Antibody Fv variants against the rRNA maturation RNase YbeY

The Fv covered a surface of YbeY from Candidatus Roizmanbacteria made up of several largely hydrophobic strands, a neighboring helix and a proline-containing loop. All structures and outcomes described here were predicted by computer, and none was measured in a laboratory.

Target sequence: MINIISPSRYKVNRKQIRSFVTDILDLNKIILQEPLNIVFIGRTKMRSITAQYKNEKVALPILSFKYNDPIHPLFGELIICYPQVILLAAERNKTVYQTLKQLLDHGIKNLINN

Starting Fv: VH: QVQLQESGPGLVKPSETLSLTCTVSGFSMKGNAFHWVRQAPGKGLEWLGVINSKGETAYNTPFTSRLTISVDTSKNQFSLKLSSVTAADTAVYYCARLSDVDENHWGQGTLVTVSS VL: EIVLTQSPDFQSVTPKEKVTITCRASQSVLFHLHWYQQKPDQSPKLLIKHADELESGIPSRFSGSGSGTDFTLTINSLEAEDAATYYCQQSKTSRSTFGQGTKLEIK

Residues were numbered sequentially along each chain. Each mutant was made from, and compared with, the best design so far, termed the parent.

1. Heavy-chain A58L gave a poorer predicted binder. The alanine, in CDR-H2, had rested against Ile71 in the target loop. The mutant could not be placed reliably, so crowding by the larger leucine remained only a possible explanation.

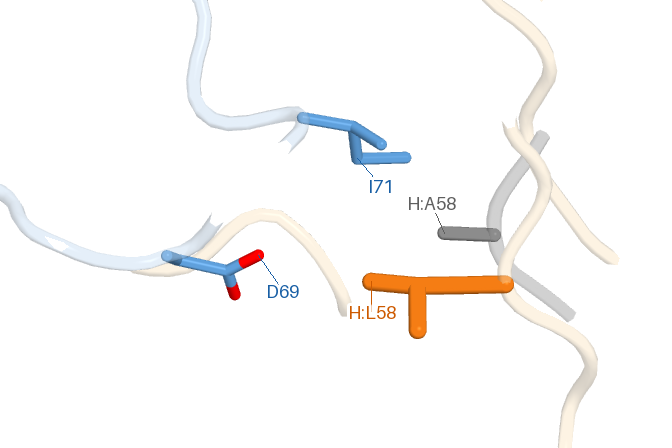
Heavy-chain A58L near target Asp69 and Ile71, with the old side chain in gray, the new one in orange and target residues in blue. Throughout, dashed lines are the polar contacts of just the one model drawn; the text counts only contacts that most of the models share.

2. With light-chain H32L, predicted affinity fell sharply. This CDR-L1 histidine had packed against and hydrogen-bonded to Glu77 on a target strand. No dependable structure emerged for the mutant, but leucine cannot donate a hydrogen bond and may have left the carboxylate without a partner.

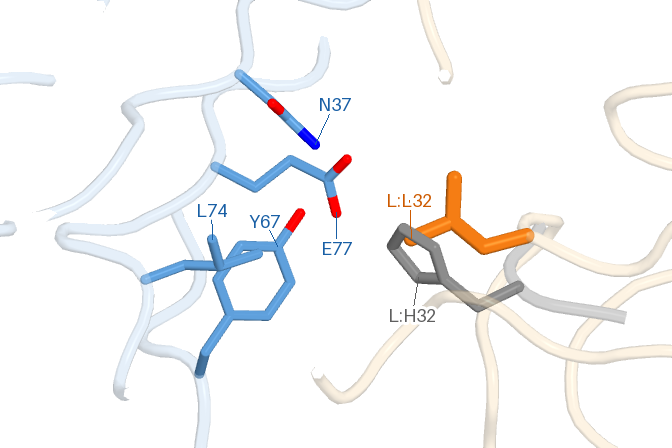
Light-chain H32L with target Asn37, Tyr67, Leu74 and Glu77.

3. Light-chain F31L improved the modelled interface and was carried forward. In CDR-L1, phenylalanine had lain on target strand residues Val39 and Ile79, whereas leucine met Lys45 on the target helix. Light-chain Ser67, in the framework, gained packing on that lysine and hydrogen bonds to its backbone and to target Ser48, while light-chain Ser28 lost its bond to target Gln52. The smaller side chain may have let the framework settle against the helix.

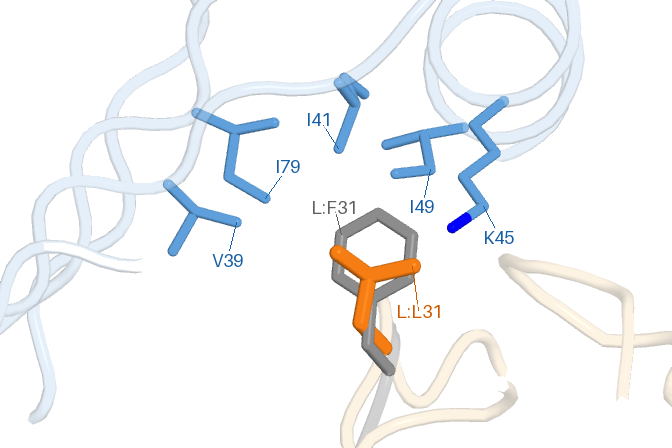
Light-chain F31L with target Val39, Ile41, Lys45, Ile49 and Ile79.

4. The light-chain D52V mutant was predicted to bind much more weakly. The CDR-L2 aspartate had formed a salt bridge with target Lys45. Although the mutant's binding mode was uncertain, losing this charge pair was a likely cause.

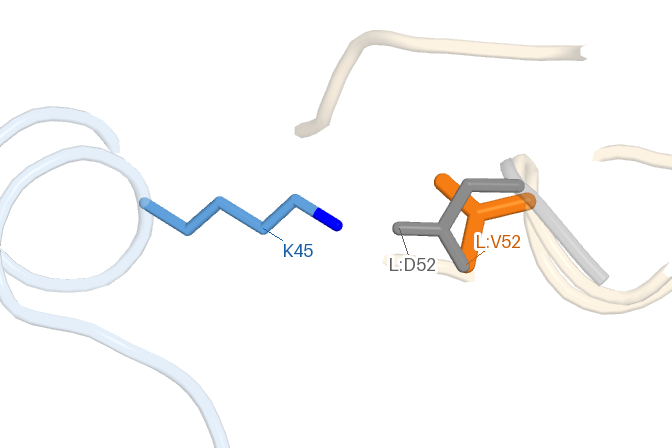
Light-chain D52V beside target Lys45.

5. Heavy-chain E56W was disfavored by the calculation. Glutamate in CDR-H2 had only grazed target Pro70 and Ile71. Tryptophan packed on both, but heavy-chain Asn52 lost its contact with target Ile71, suggesting that the bulky ring gained its place at a neighbor's expense.

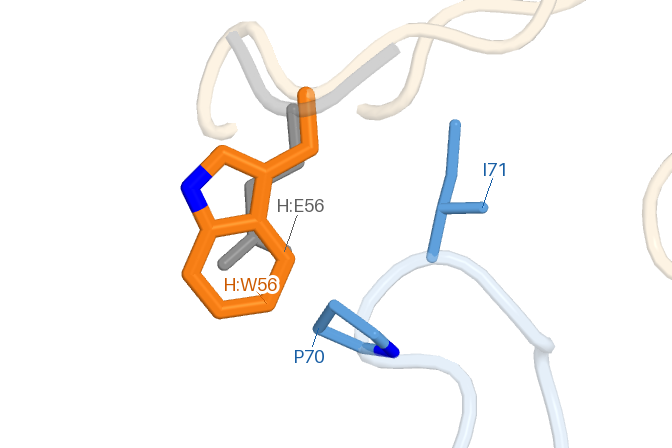
Heavy-chain E56W beside target Pro70 and Ile71.

6. Predicted affinity rose with heavy-chain I51R, and this mutant became the parent. Both old and new CDR-H2 residues made only marginal contact with target Ile71. Heavy-chain Glu56 now packed on target Pro70 and Ile71, while heavy-chain Val101 left target Asn3. The benefit was probably indirect, perhaps through a shift of CDR-H2.

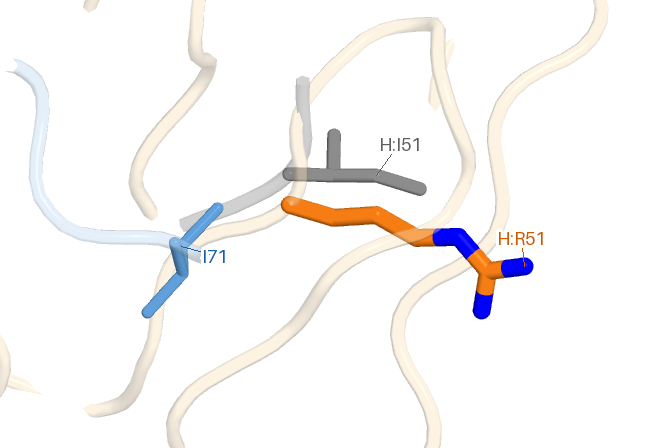
Heavy-chain I51R near target Ile71.

7. On introducing light-chain H32R, the modelled interface deteriorated severely. Arginine packed against target Leu74 and Glu77 but lacked the histidine's hydrogen bond. Light-chain Ser28 and Leu31 lost their respective contacts with target Tyr53 and Lys45, although heavy-chain Val101 regained target Asn3. A positive charge apparently could not replace the histidine's fit.

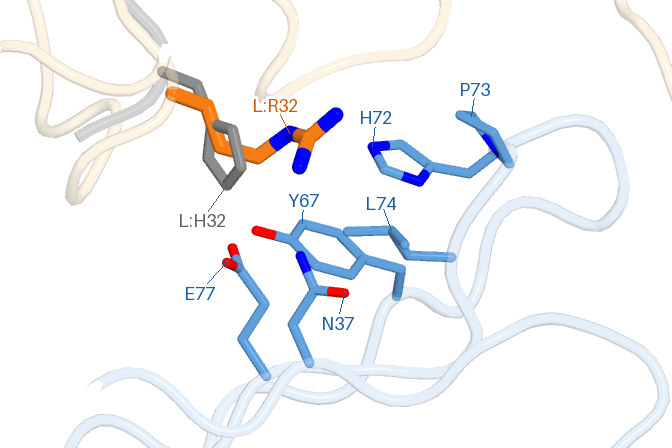
Light-chain H32R with target Asn37, Tyr67, His72, Pro73, Leu74 and Glu77.

8. Light-chain H32Y produced a far poorer predicted binder. The histidine that bonded to target Glu77 was gone, and no trustworthy arrangement was obtained for its replacement. Tyrosine also offers a ring and a donor, but its greater length may have misplaced the hydroxyl.

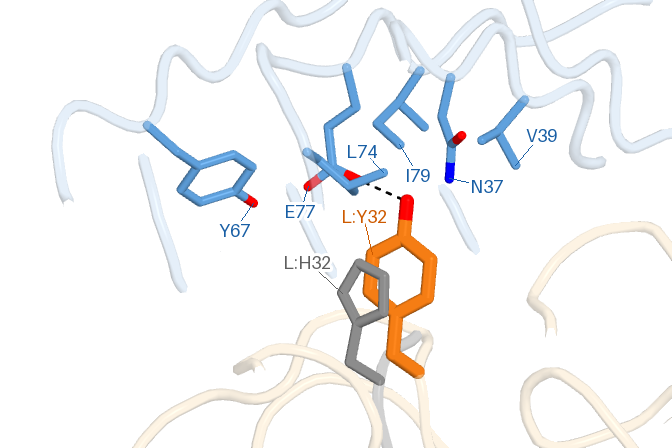
Light-chain H32Y with target Asn37, Val39, Tyr67, Leu74, Glu77 and Ile79.

9. Heavy-chain D100L lowered predicted affinity. The CDR-H3 aspartate had hydrogen-bonded to target Asn37, whereas leucine lay against target Pro73 and Leu74. Light-chain Thr69 also gained a hydrogen bond to target Gln52, but the new contacts seemingly did not make up for the aspartate's polar interaction.

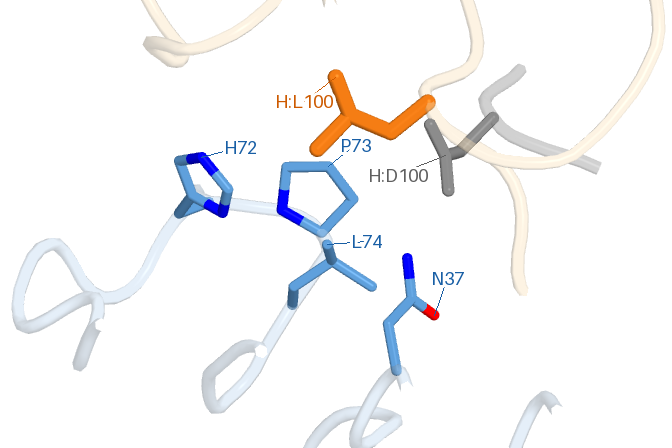
Heavy-chain D100L with target Asn37, His72, Pro73 and Leu74.

10. The heavy-chain A33Y mutant was predicted to bind more tightly and replaced the parent. Alanine in CDR-H1 had made no consistent contact with the target, whereas tyrosine reached target Ile71 and Pro73. Aromatic rings pack well against proline and branched aliphatic groups, and this one probably filled vacant space beside the loop.

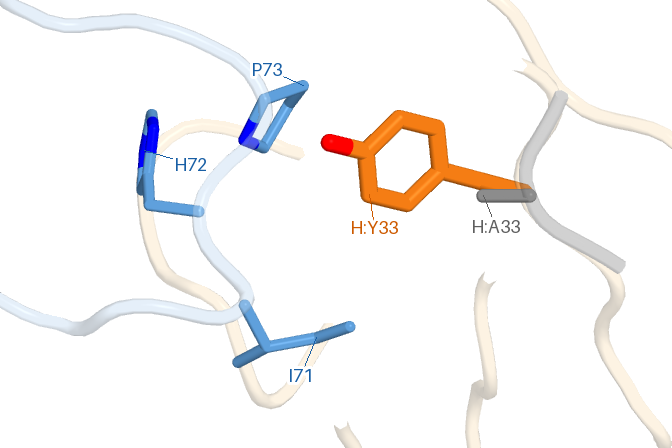
Heavy-chain A33Y beside target Ile71, His72 and Pro73.

11. The calculation strongly disfavored heavy-chain V50N. Valine in CDR-H2 had provided a nonpolar surface for target Ile71. The mutant's orientation was unresolved, but a polar amide would be expected to suit that isoleucine poorly.

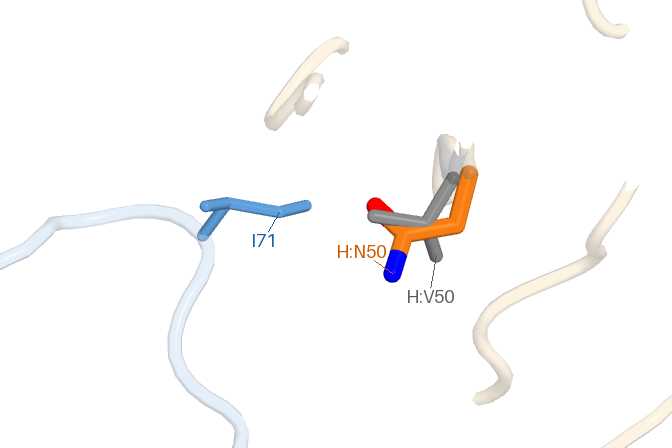
Heavy-chain V50N, superimposed on the parent's pose, near target Ile71.

12. Heavy-chain N52Y caused a large fall in predicted affinity. This CDR-H2 asparagine had also packed against target Ile71. Tyrosine may have been too large for the space, though the mutant complex was too uncertain to confirm this.

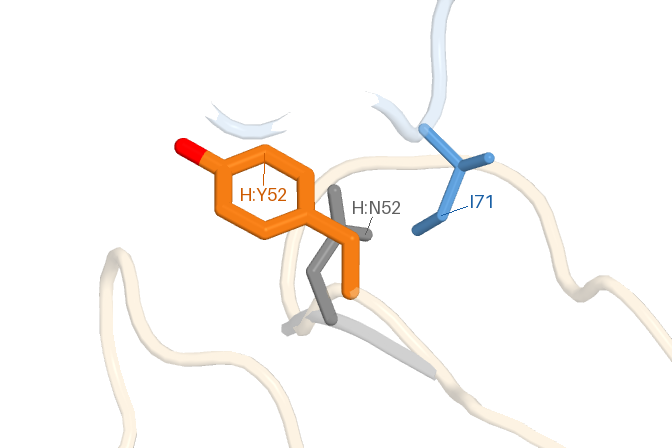
Heavy-chain N52Y, superimposed on the parent's pose, near target Ile71.

13. Light-chain S28Y made the Fv a much poorer predicted binder. The CDR-L1 serine had only brushed target Gln52, and tyrosine packed against it. Heavy-chain Tyr33, Ala58 and Asp100 gained contacts with target Glu34, Ile71 and Leu74, respectively. However, light-chain Ser67 lost its hydrogen bonds to target Lys45 and Ser48, suggesting that the ring levered the framework away from the helix.

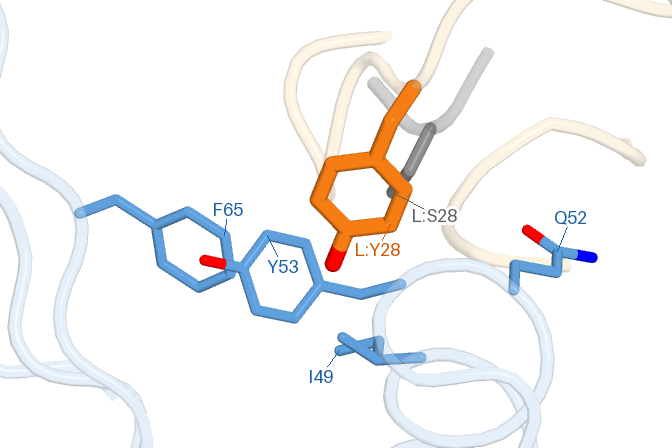
Light-chain S28Y with target Ile49, Gln52, Tyr53 and Phe65.

14. Light-chain E53I was favored by the calculation and retained. Glutamate in CDR-L2 had lacked a stable target partner, and isoleucine only just reached target Ile5. Light-chain His50 now packed on that residue, heavy-chain Ala58 met target Ile71, and heavy-chain Tyr33 hydrogen-bonded to target Glu34, while light-chain Leu31 left target Lys45. Removing a charge beside the hydrophobic strand may have helped the Fv seat itself.

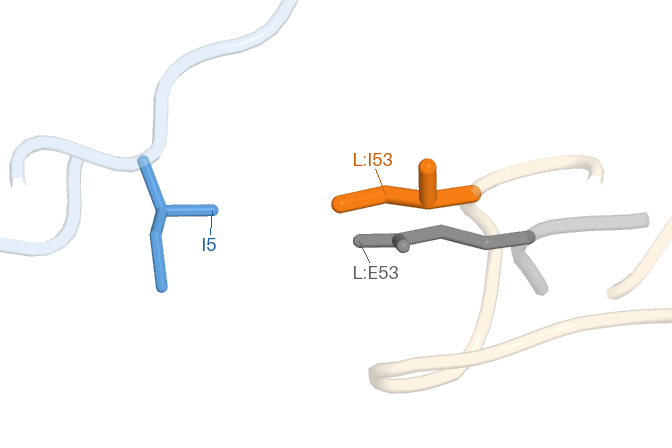
Light-chain E53I near target Ile5.

15. Heavy-chain Y33F left predicted affinity essentially unchanged, and the parent was kept. Phenylalanine preserved the packing on target Ile71 and Pro73 without the hydrogen bond to target Glu34. Elsewhere, light-chain Lys92 gained a hydrogen bond to target Tyr53, and heavy-chain Ala58 lost contact with target Ile71. The ring thus appeared to matter more than its hydroxyl.

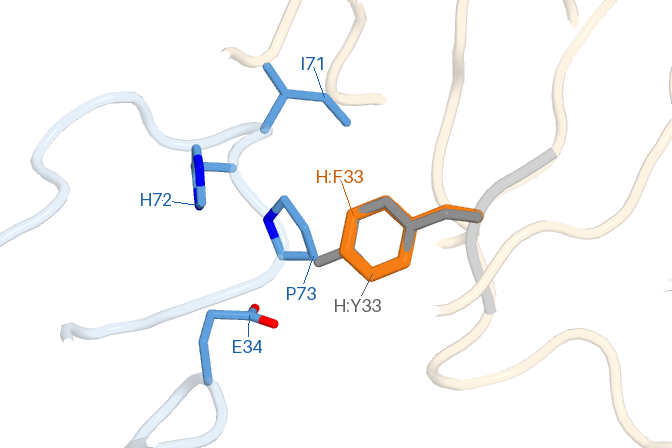
Heavy-chain Y33F with target Glu34, Ile71, His72 and Pro73.

16. With light-chain H32N, the Fv was predicted to bind far more weakly. Asparagine kept a hydrogen bond to target Glu77 but no longer packed against it. Light-chain His50 lost contact with target Val39, while light-chain Leu31 reached target Ile41. Together with the leucine, arginine and tyrosine mutants, this suggested that the site needed both the donor and the compact ring of histidine.

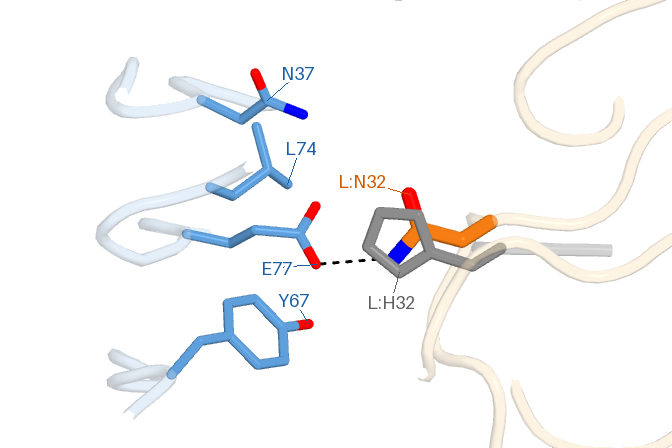
Light-chain H32N with target Asn37, Tyr67, Leu74 and Glu77.

17. The modelled interface was about as good with heavy-chain T57I as without it, and the mutation was not kept. Threonine and isoleucine alike only skimmed target Ile71, consistent with a peripheral role for this CDR-H2 side chain.

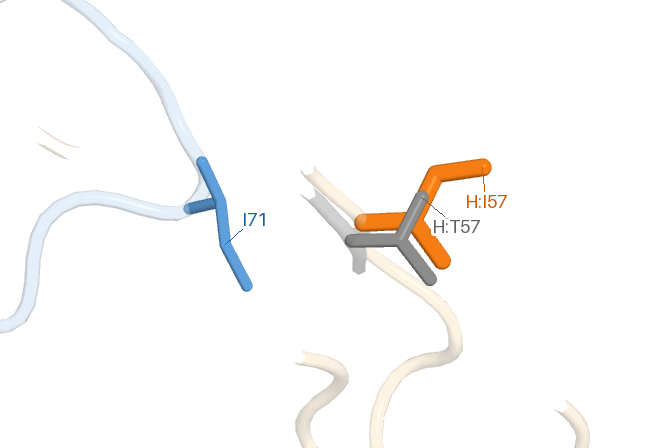
Heavy-chain T57I near target Ile71.

The highest-ranked design was mutant 14, which combined heavy-chain A33Y and I51R with light-chain F31L and E53I. It was a far better predicted binder than the starting Fv, and its interface was modelled with confidence.

Final Fv: VH: QVQLQESGPGLVKPSETLSLTCTVSGFSMKGNYFHWVRQAPGKGLEWLGVRNSKGETAYNTPFTSRLTISVDTSKNQFSLKLSSVTAADTAVYYCARLSDVDENHWGQGTLVTVSS VL: EIVLTQSPDFQSVTPKEKVTITCRASQSVLLHLHWYQQKPDQSPKLLIKHADILESGIPSRFSGSGSGTDFTLTINSLEAEDAATYYCQQSKTSRSTFGQGTKLEIK

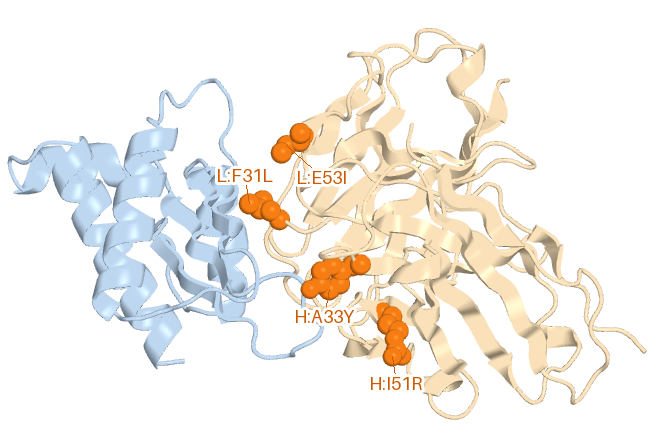
The final complex, with the target in pale blue, the Fv in pale orange and side chains differing from the start as orange spheres.

On the light chain, the predictions favored closely fitted polar partners: His32 for target Glu77 and acidic Asp52 for target Lys45. Light-chain Leu30 and His50 covered the hydrophobic strands, and framework Ser67 hydrogen-bonded to the helix. Nearby light-chain positions did better with serine than tyrosine at 28, leucine than phenylalanine at 31, and isoleucine than glutamate at 53.

On the heavy chain, the predictions favored surrounding target Ile71 with compact Val50, Asn52 and Ala58, plus an aromatic ring at position 33 that also reached target Pro73. Heavy-chain Arg51 seemed to help indirectly, and aspartate was preferred to leucine at heavy-chain position 100. The changes to avoid, by these calculations, were replacing light-chain His32, removing the charge of light-chain Asp52, putting an amide at heavy-chain position 50, and adding bulk at heavy-chain positions 52, 56 or 58 or light-chain position 28, even where the larger residue made new contacts.